This page covers a nanobody aimed at the IrrE N-terminal-like domain-containing protein from the bacterium Caldicellulosiruptor hydrothermalis. The family takes its name from IrrE, a regulator of radiation resistance in Deinococcus.

Target sequence: MRYKADEIERIVGKLINKCGRCSPYDIARENNIIVLKIPLGNVYGFYKHIKRNKFIFLNCDIDEQMQLLACSHELGHAVLHPKENTVWLQSFTLFSTNRLEIEANLFALSLLKHVSKFDYFALANLLRIPETIIKTSIGW

The site was a mostly greasy patch of strands with a loop at its edge. Leu36, Ile38, Phe46, Ile50, Phe55, Phe57 and Trp88 gave it its nonpolar surface, Lys37, Lys48 and Lys51 added positive charge, and Pro39, Leu40 and Gly41 formed the nearby loop. Both the structures and the effects described here were computed by a structure prediction model; no assay was run, so real binding remains unknown.

Starting nanobody: EVQLVESGGGLVQAGGSLRLSCVASGITIRGGALAWYRQPPGNERDWVATIFGEVLVYADSVKGRFTVSRDNAKNTLYLQMNSLEPEDTATYYCWDNDTKIWGQGTLVTVSS

The two are predicted to dock like this:
């Protein structure tokens, strides 16, 4: 399935309204998604459906801002692509040719504009995404 | 008391194989996240592999050569190392993610 950016924003809005002022970790918990921080080397995280459970695995050795971004991206897979086999997150870019990764990145950016402790523009610089593209993409 | 004890290290020639063991006590390894790390002489500890249930993750430098497994009945984690290279020379440690406990390490030396 293909999502447009405004559809992703509406989905994110519903999750936030249902959960209130909550972090990506709170949204995962409310949606029965298990988040585990484990050693992953240079991988930021990945989503996996194992038996009856949905898991988000995050790299325990990256900083909290990157963990929040990775969690938000993998939450995008859990919500938008629950049954798809998705690639492991090793970099963020809106210009990926992988449609599922683009949608997960858009989900993450839409969600993260609502997180009070997230340094949105510092992370945009790390991802080498122009601030103007980010603002236009998520309606800021 | 939580303990992790590595064994099976030794001297091996390049191209050889070796299997390391990590026996856990005070915890059960079933259902937990465990990892192997290695510390080359004079260097920092490097991540090698992580196991959680059926999920297996490997560092790029060891993919296809190393295999992590476990025996729940023996409460033991294994690292099968094949096609060993001199760059694999290191002290190997197992790590339990829940308790943050390290083993004491076992030395692997790969000669050319």
């Amino acid at each position: 399935m293909r999502y447009k950016a405004d559809e992703i924003e509406r989905i994110v809005g519903k999750l936030i309204n249902k959960c209130g002022r909550c972090s990506p970790y709170d949204i995962a918990r409310e949606n029965n998604i298990i988040v585990l921080k484990i050693p992953l080397g240079n991988v930021y995280g990945f989503y996996k459906h194992i038996k009856r459970n949905k898991f988000i695995f995050l790299n325990c050795d990256i900083d909290e801002q990157m963990q929040l971004l990775a969690c938000s991206h993998e939450l995008g897979h859990a919500v938008l692509h629950p049954k798809e086999n998705t690639v492991w997150l090793q970099s963020f870019t809106l210009f990926s040719t992988n449609r599922l990764e683009i949608e997960a990145n858009l989900f993450a950016l839409s969600l993260l504009k609502h997180v009070s402790k997230f340094d949105y523009f510092a992370l945009a610089n790390l991802l080498r995404i122009p601030e103007t593209i980010i603002k236009t993409s998520i309606g800021w | 008391e939580v303990q992790l004890v590595e064994s099976g290290g030794g001297l091996v020639q390049a191209g050889g194989s070796l299997r390391l063991s990590c026996v856990a006590s005070g915890i059960t390894i079933r259902g937990g996240a465990l990892a192997w790390y290695r510390q080359p002489p004079g260097n920092e500890r490097d991540w090698v592999a992580t196991i959680f249930g059926e999920v297996l993750v490997y560092a790029d430098s060891v993919k296809g050569r190393f295999t992590v497994s476990r025996d729940n009945a023996k409460n033991t984690l294994y690292l099968q190392m094949n096609s060993l290279e001199p760059e694999d020379t290191a002290t190997y440690y197992c790590w339990d993610n829940d308790t943050k406990i390290w083993g004491q390490g076992t030395l692997v030396t790969v000669s050319s």

Residues are numbered sequentially along each chain, not by an antibody scheme. In the starting model, the nanobody's CDR2 covered most of the patch through Thr50, Phe52, Val55 and Val57. Asn97 in CDR3 reached Lys37 and Ile38, while the framework residues Tyr37 and Trp47 lay against the target's loop. This design was the first template, and each change was judged against the template of the moment.

The first step was Phe52Asn, in the middle of CDR2. Phe52 had rested on the target's Leu36, Phe55 and Phe57. The variant was expected to be a far weaker binder, and the template stayed. Asn52 could not be placed with confidence, so it had no contacts to read. A likely reason is that a small polar side chain is a poor substitute for an aromatic ring on a greasy surface.

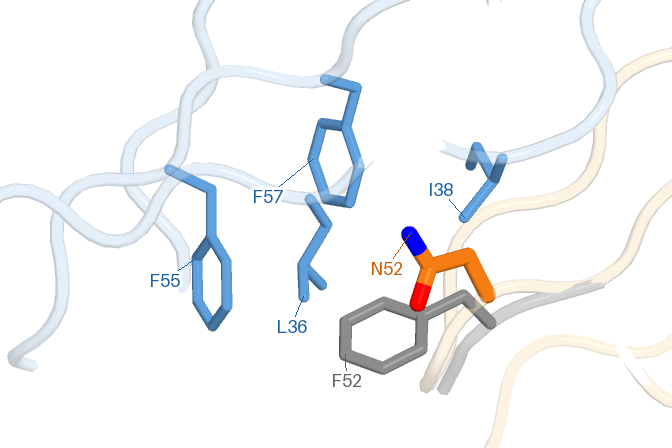
Close-up of Phe52Asn, with the old side chain in gray, the new one in orange and the target's Leu36, Ile38, Phe55 and Phe57 in blue, the variant laid onto the earlier design's pose. Each close-up shows one of several predicted models, with close polar atoms joined by dashes; only those that persist from model to model count as bonds in the text.

The next step put a different residue at the same place, Phe52Leu, again replacing the ring that touched Leu36, Phe55 and Phe57. In silico the two designs came out about level, and the template was kept. Leu52 touched Ile38 instead. Thr50 and Asn97 of the binder gained contact with Pro39, while Val55 lost Lys48 and Asn97 lost Ile38. Leucine is still nonpolar, which may be why little changed overall.

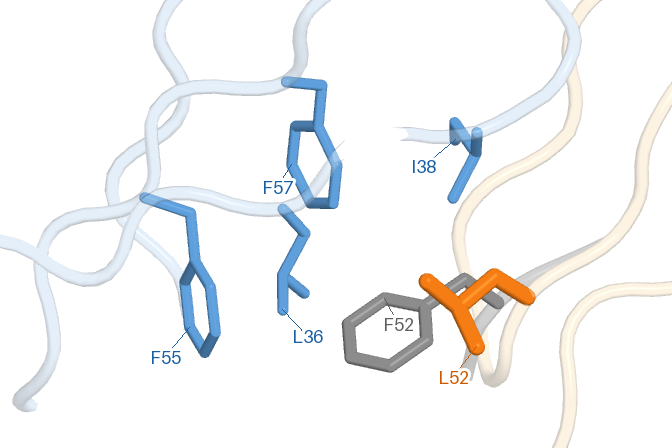
Close-up of Phe52Leu with the target's Leu36, Ile38, Phe55 and Phe57.

Val57Ala came next, near the end of CDR2, where Val57 had sat against the target's Leu40, Phe46 and Trp88. The change underperformed in silico and was dropped. No reliable placement was found for Ala57. The smaller side chain probably offered too little nonpolar surface to the residues that valine had covered.

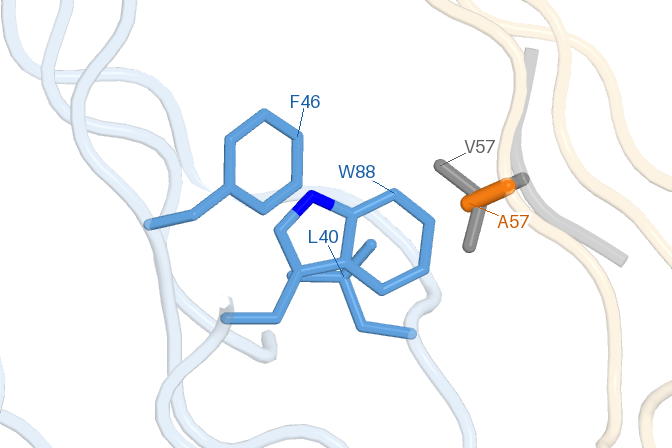
Close-up of Val57Ala with the target's Leu40, Phe46 and Trp88.

Thr50Val followed, at the start of CDR2. Thr50 had touched Ile38 and made a side-chain hydrogen bond to the backbone of Pro39. Predicted affinity fell, and the template did not change. The binder shifted in the model: Val50 now met Phe57, Phe52 exchanged Phe57 for Ile34, and Trp47 gave up Pro39 and Gly41 but gained Phe46. Tyr37 picked up a hydrogen bond to the backbone of Pro39. Valine is close to threonine in size but has no hydroxyl, so the lost hydrogen bond is the likeliest cause.

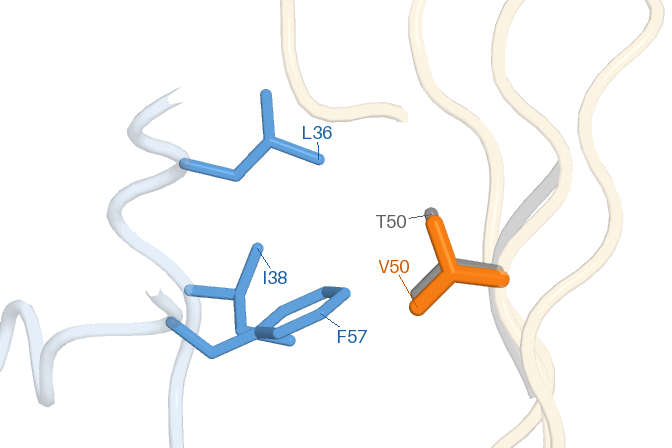
Close-up of Thr50Val with the target's Leu36, Ile38 and Phe57, the old binder laid onto the new pose.

The step after that was Gly32Arg, in CDR1, where Gly32 had no steady contact with the target. The variant was expected to be a stronger binder, and it became the new template. Arg32 itself made no steady contact either; the only gain listed was Thr50 touching Pro39. The contacts do not really explain the improvement.

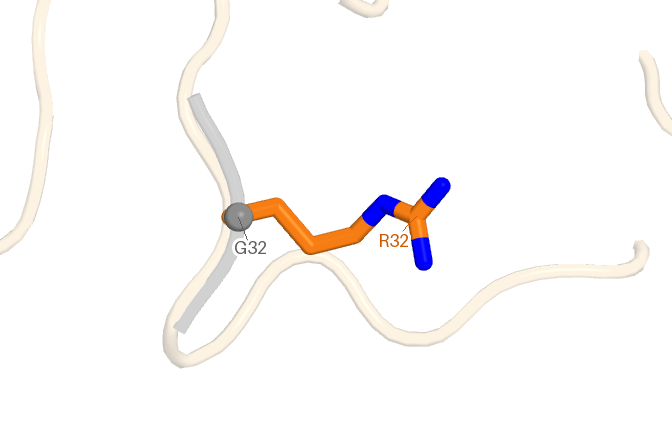
Close-up of Gly32Arg, with no target residue close enough to be drawn.

With Arg32 in place, Phe52Leu was tried again. Phe52 still covered Leu36, Phe55 and Phe57. This time the leucine variant was predicted to bind less well than the template, which was retained. Leu52 made only light contact with Leu36, Ile38 and Phe57. Lys63 of the binder gained Trp88 and Asn97 gained Pro39, but Thr50 lost Pro39, Val55 lost Lys48 and Asn97 lost Ile38. Leucine lacks the flat aromatic face of phenylalanine, which may have mattered more in this background.

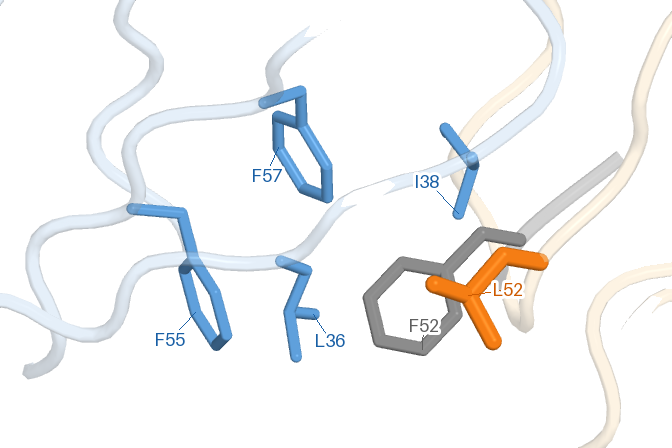
Close-up of Phe52Leu, made on the Arg32 template, with the target's Leu36, Ile38, Phe55 and Phe57.

Trp95Phe moved the work to CDR3. Trp95 had only grazed the target's Pro39. The change was a step down in predicted affinity, so it was not carried forward. Phe95 actually sat more firmly on Pro39, and Asn97 gained that residue too, but contacts were lost elsewhere: Phe52 with Phe55, Val55 with Lys48, and Asn97 with Ile38. Phenylalanine is smaller than tryptophan, and the swap may have cost support for the neighboring contacts.

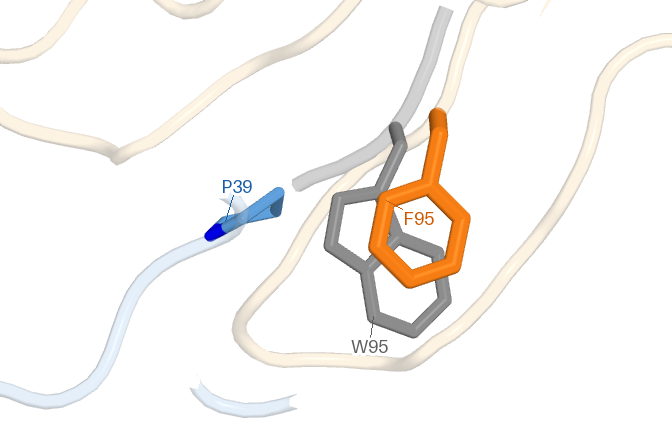
Close-up of Trp95Phe with the target's Pro39.

Gly53Asp returned to CDR2, next to Phe52. Gly53 had no steady contact with the target. The variant outperformed the template in silico and replaced it, so the design now carried both Arg32 and Asp53. Asp53 lay against Ile50. Its negative charge may also have suited a site with several lysines, though no salt bridge from Asp53 was seen.

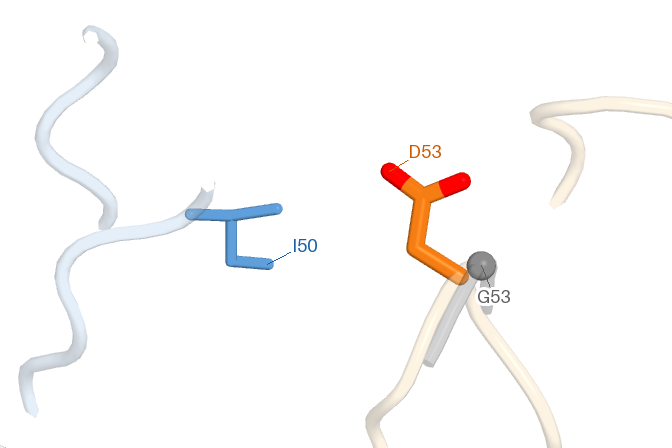
Close-up of Gly53Asp with the target's Ile50.

On this template, Asn97Tyr was tried in CDR3. Asn97 had formed a side-chain hydrogen bond to the backbone of Lys37 and had touched Ile38. Predicted affinity fell sharply, and the template stood. The model gave no trustworthy position for Tyr97. Tyrosine is much bulkier than asparagine, and probably did not fit where the smaller polar residue had.

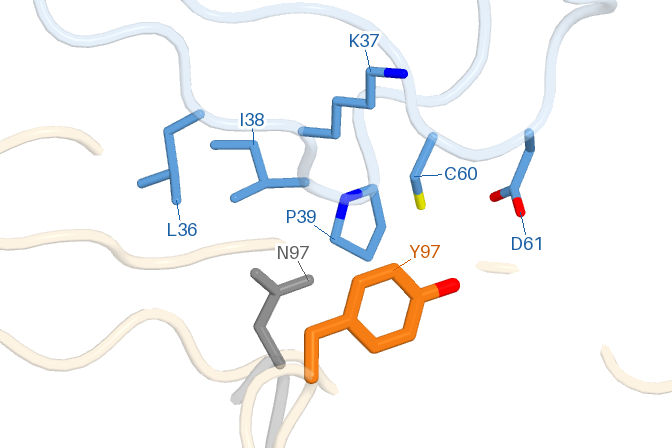
Close-up of Asn97Tyr with the target's Leu36, Lys37, Ile38, Pro39, Cys60 and Asp61, the variant laid onto the earlier design's pose.

Phe52Met was another change at the center of CDR2. In this template Phe52 touched Ile50 as well as Leu36, Phe55 and Phe57. The methionine variant was expected to be a much weaker binder and was set aside. Met52 kept only Leu36. Methionine is nonpolar and fairly long, so the missing aromatic ring is the more likely problem.

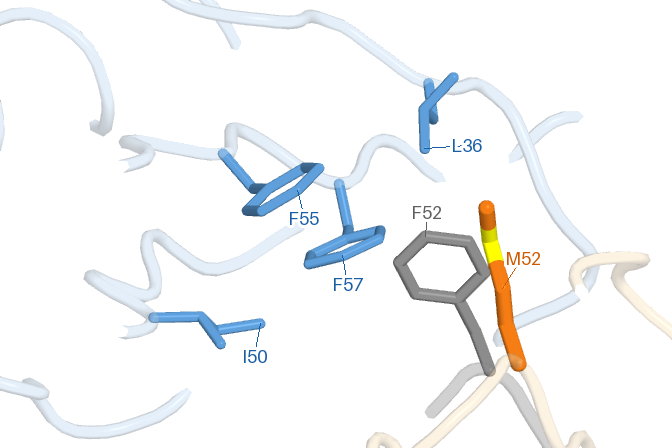
Close-up of Phe52Met with the target's Leu36, Ile50, Phe55 and Phe57.

Ala33Thr was made in CDR1, where Ala33 had just brushed Ile38. It underperformed by a wide margin in silico, leaving the template as it was. Thr33 made a fuller contact with Ile38, but Asn97 lost its own contact with that residue. The larger side chain may have crowded Asn97.

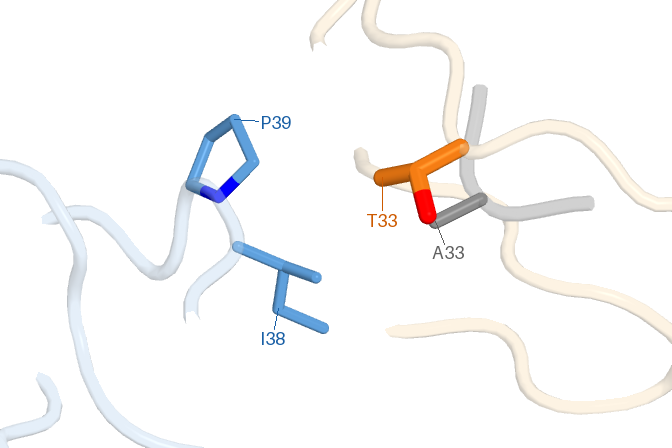
Close-up of Ala33Thr with the target's Ile38 and Pro39.

Phe52Tyr kept a ring at position 52 while adding a hydroxyl. The phenylalanine had touched Leu36, Ile50, Phe55 and Phe57. No real difference in binding was predicted, and the template was not replaced. Tyr52 held on to Leu36, Phe55 and Phe57 and let go of Ile50. The retained aromatic ring probably accounts for the similar result.

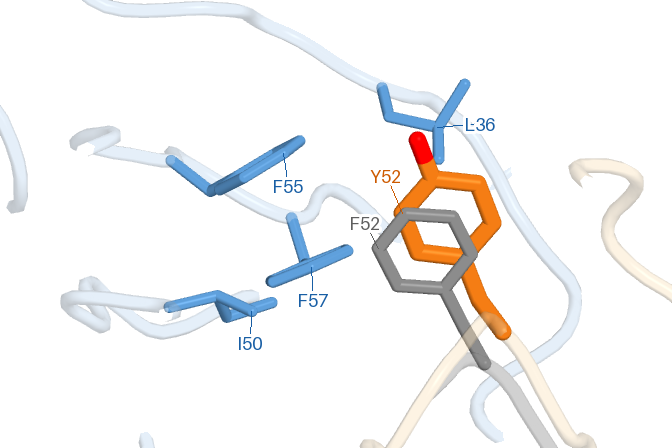
Close-up of Phe52Tyr with the target's Leu36, Ile50, Phe55 and Phe57.

Phe52Val replaced the same phenylalanine, with the same four contacts, by a short branched side chain. It was predicted to bind far more weakly, and the template was kept. Val52 touched only Ile38, while Val55 lost Lys48 and Asn97 lost Ile38. Valine is nonpolar but small, and likely could not cover the area that the ring had.

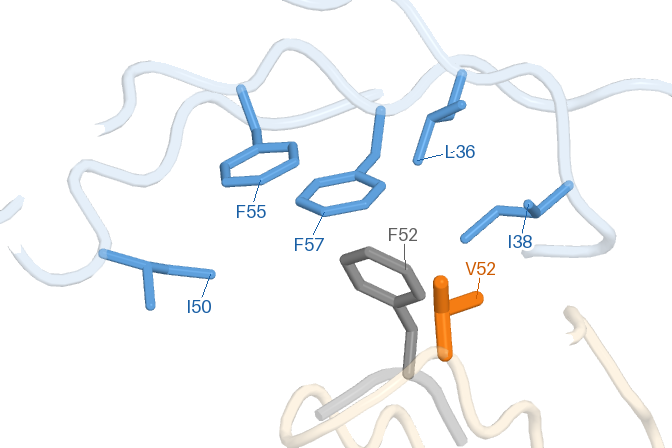
Close-up of Phe52Val with the target's Leu36, Ile38, Ile50, Phe55 and Phe57.

Thr50Val was then repeated on the newer template, in which Thr50 touched both Ile38 and Pro39 and still had its side-chain hydrogen bond to the backbone of Pro39. The predicted loss was large this time, and the change was rejected. Val50 had no dependable placement. As before, the missing hydroxyl is the simplest explanation.

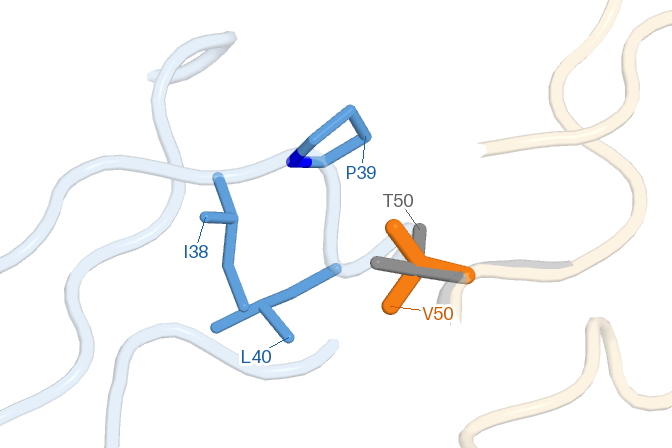
Close-up of Thr50Val, made on the Arg32/Asp53 template, with the target's Ile38, Pro39 and Leu40, the variant laid onto the earlier design's pose.

Val55Arg came next in CDR2. Val55 had nestled against Phe46, Lys48 and Phe57. The arginine variant was expected to be a far weaker binder, and the template held. The binder adopted a different pose, in which Arg55 touched Ile34, Asn53 and Phe55 and hydrogen-bonded to Asn53. A long, positively charged side chain was probably a poor match for a spot beside Lys48.

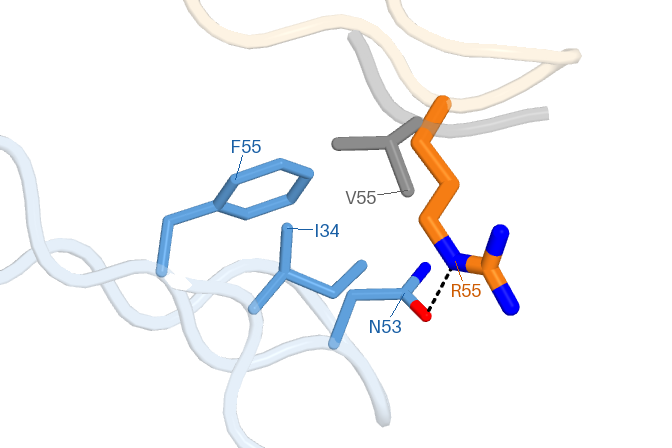
Close-up of Val55Arg with the target's Ile34, Asn53 and Phe55, the old binder laid onto the new pose.

Val55Tyr tested an uncharged but large residue in the same place, again giving up valine's contacts with Phe46, Lys48 and Phe57. Predicted affinity dropped steeply, and the template was unchanged. Tyr55 kept Lys48 and gained Ile50, but lost both phenylalanines, while Ala35 of the binder newly met Pro39. Tyrosine's size is the likely difficulty here.

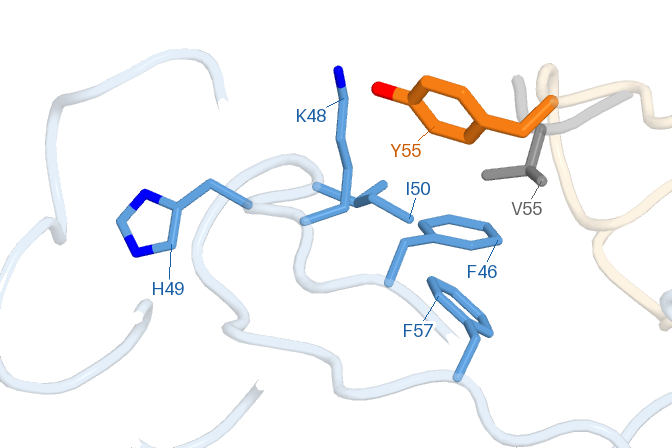
Close-up of Val55Tyr with the target's Phe46, Lys48, His49, Ile50 and Phe57.

Ala33Leu went back to CDR1, where Ala33 made its slight contact with Ile38. The variant fell far behind the template in silico and was not adopted. Leu33 could not be positioned with any confidence. It is much larger than alanine, so lack of room is again a reasonable guess.

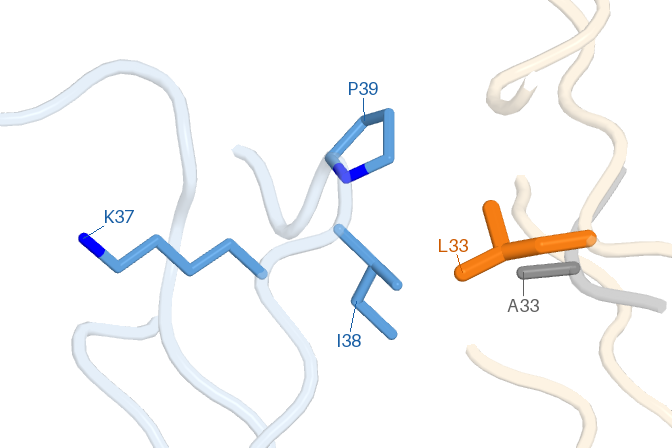
Close-up of Ala33Leu with the target's Lys37, Ile38 and Pro39.

Thr50Leu replaced the threonine that touched Ile38 and Pro39 and hydrogen-bonded to the backbone of Pro39. It was predicted to be a much weaker binder, and the template remained in place. The pose differed: Leu50 still reached Ile38 and added Phe57, but the contacts with Pro39 were gone. Leucine cannot make threonine's side-chain hydrogen bond, and the added nonpolar bulk apparently did not compensate.

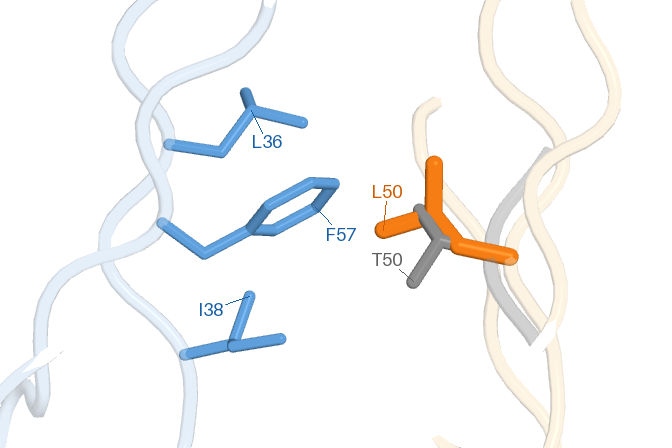
Close-up of Thr50Leu with the target's Leu36, Ile38 and Phe57, the old binder laid onto the new pose.

The best design overall was therefore the template with Gly32Arg/Gly53Asp, expected to be a far stronger binder than the starting nanobody. Its modelled interface was only moderately confident. Besides the contacts already described, Glu54 formed a salt bridge with the target's Lys48, while Arg30 sat near Lys51, a pairing of like charges that may be unfavorable.

Final nanobody: EVQLVESGGGLVQAGGSLRLSCVASGITIRGRALAWYRQPPGNERDWVATIFDEVLVYADSVKGRFTVSRDNAKNTLYLQMNSLEPEDTATYYCWDNDTKIWGQGTLVTVSS

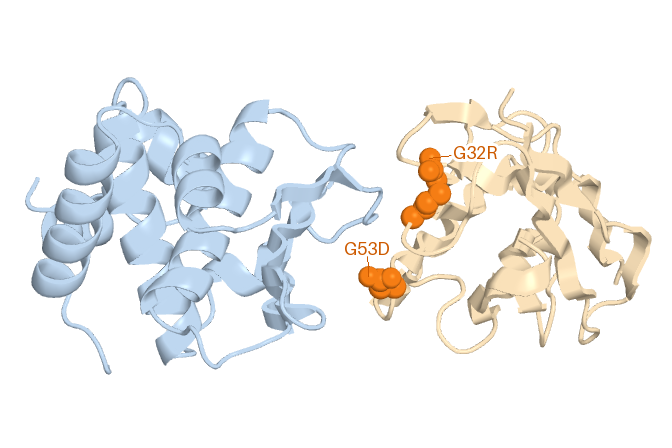
The whole final complex, with the target in pale blue, the binder in pale orange and the side chains that differ from the start as orange spheres.

Taken together, the predictions favored a binder that laid a well-fitted CDR2 across the greasy strands. Position 52 wanted an aromatic ring: Phe and Tyr ranked alike, Leu was level once and weaker once, and Asn, Met and Val were far weaker. Position 50 wanted threonine, which can touch Ile38 and also hydrogen-bond to the backbone of Pro39; purely nonpolar Val and Leu fell short. Position 55 favored a compact nonpolar residue over Arg or Tyr, and position 57 favored valine over the smaller alanine.

Outside CDR2, position 97 favored asparagine, small and polar, over tyrosine. Position 95 favored tryptophan over phenylalanine, and position 33 favored alanine over the larger Thr and Leu. Tyr37 and Trp47 lay against the target's loop but were never changed, so their importance is untested. Asp53 was favored over glycine, plausibly for its contact with Ile50 and its negative charge. Arg32 was also favored, but without a contact to explain it, so it is a weak basis for a general rule. What the predictions advise against is polar or undersized residues at the center of CDR2, bulk at positions 33, 55 and 97, and trading the hydrogen bond at position 50 for more grease.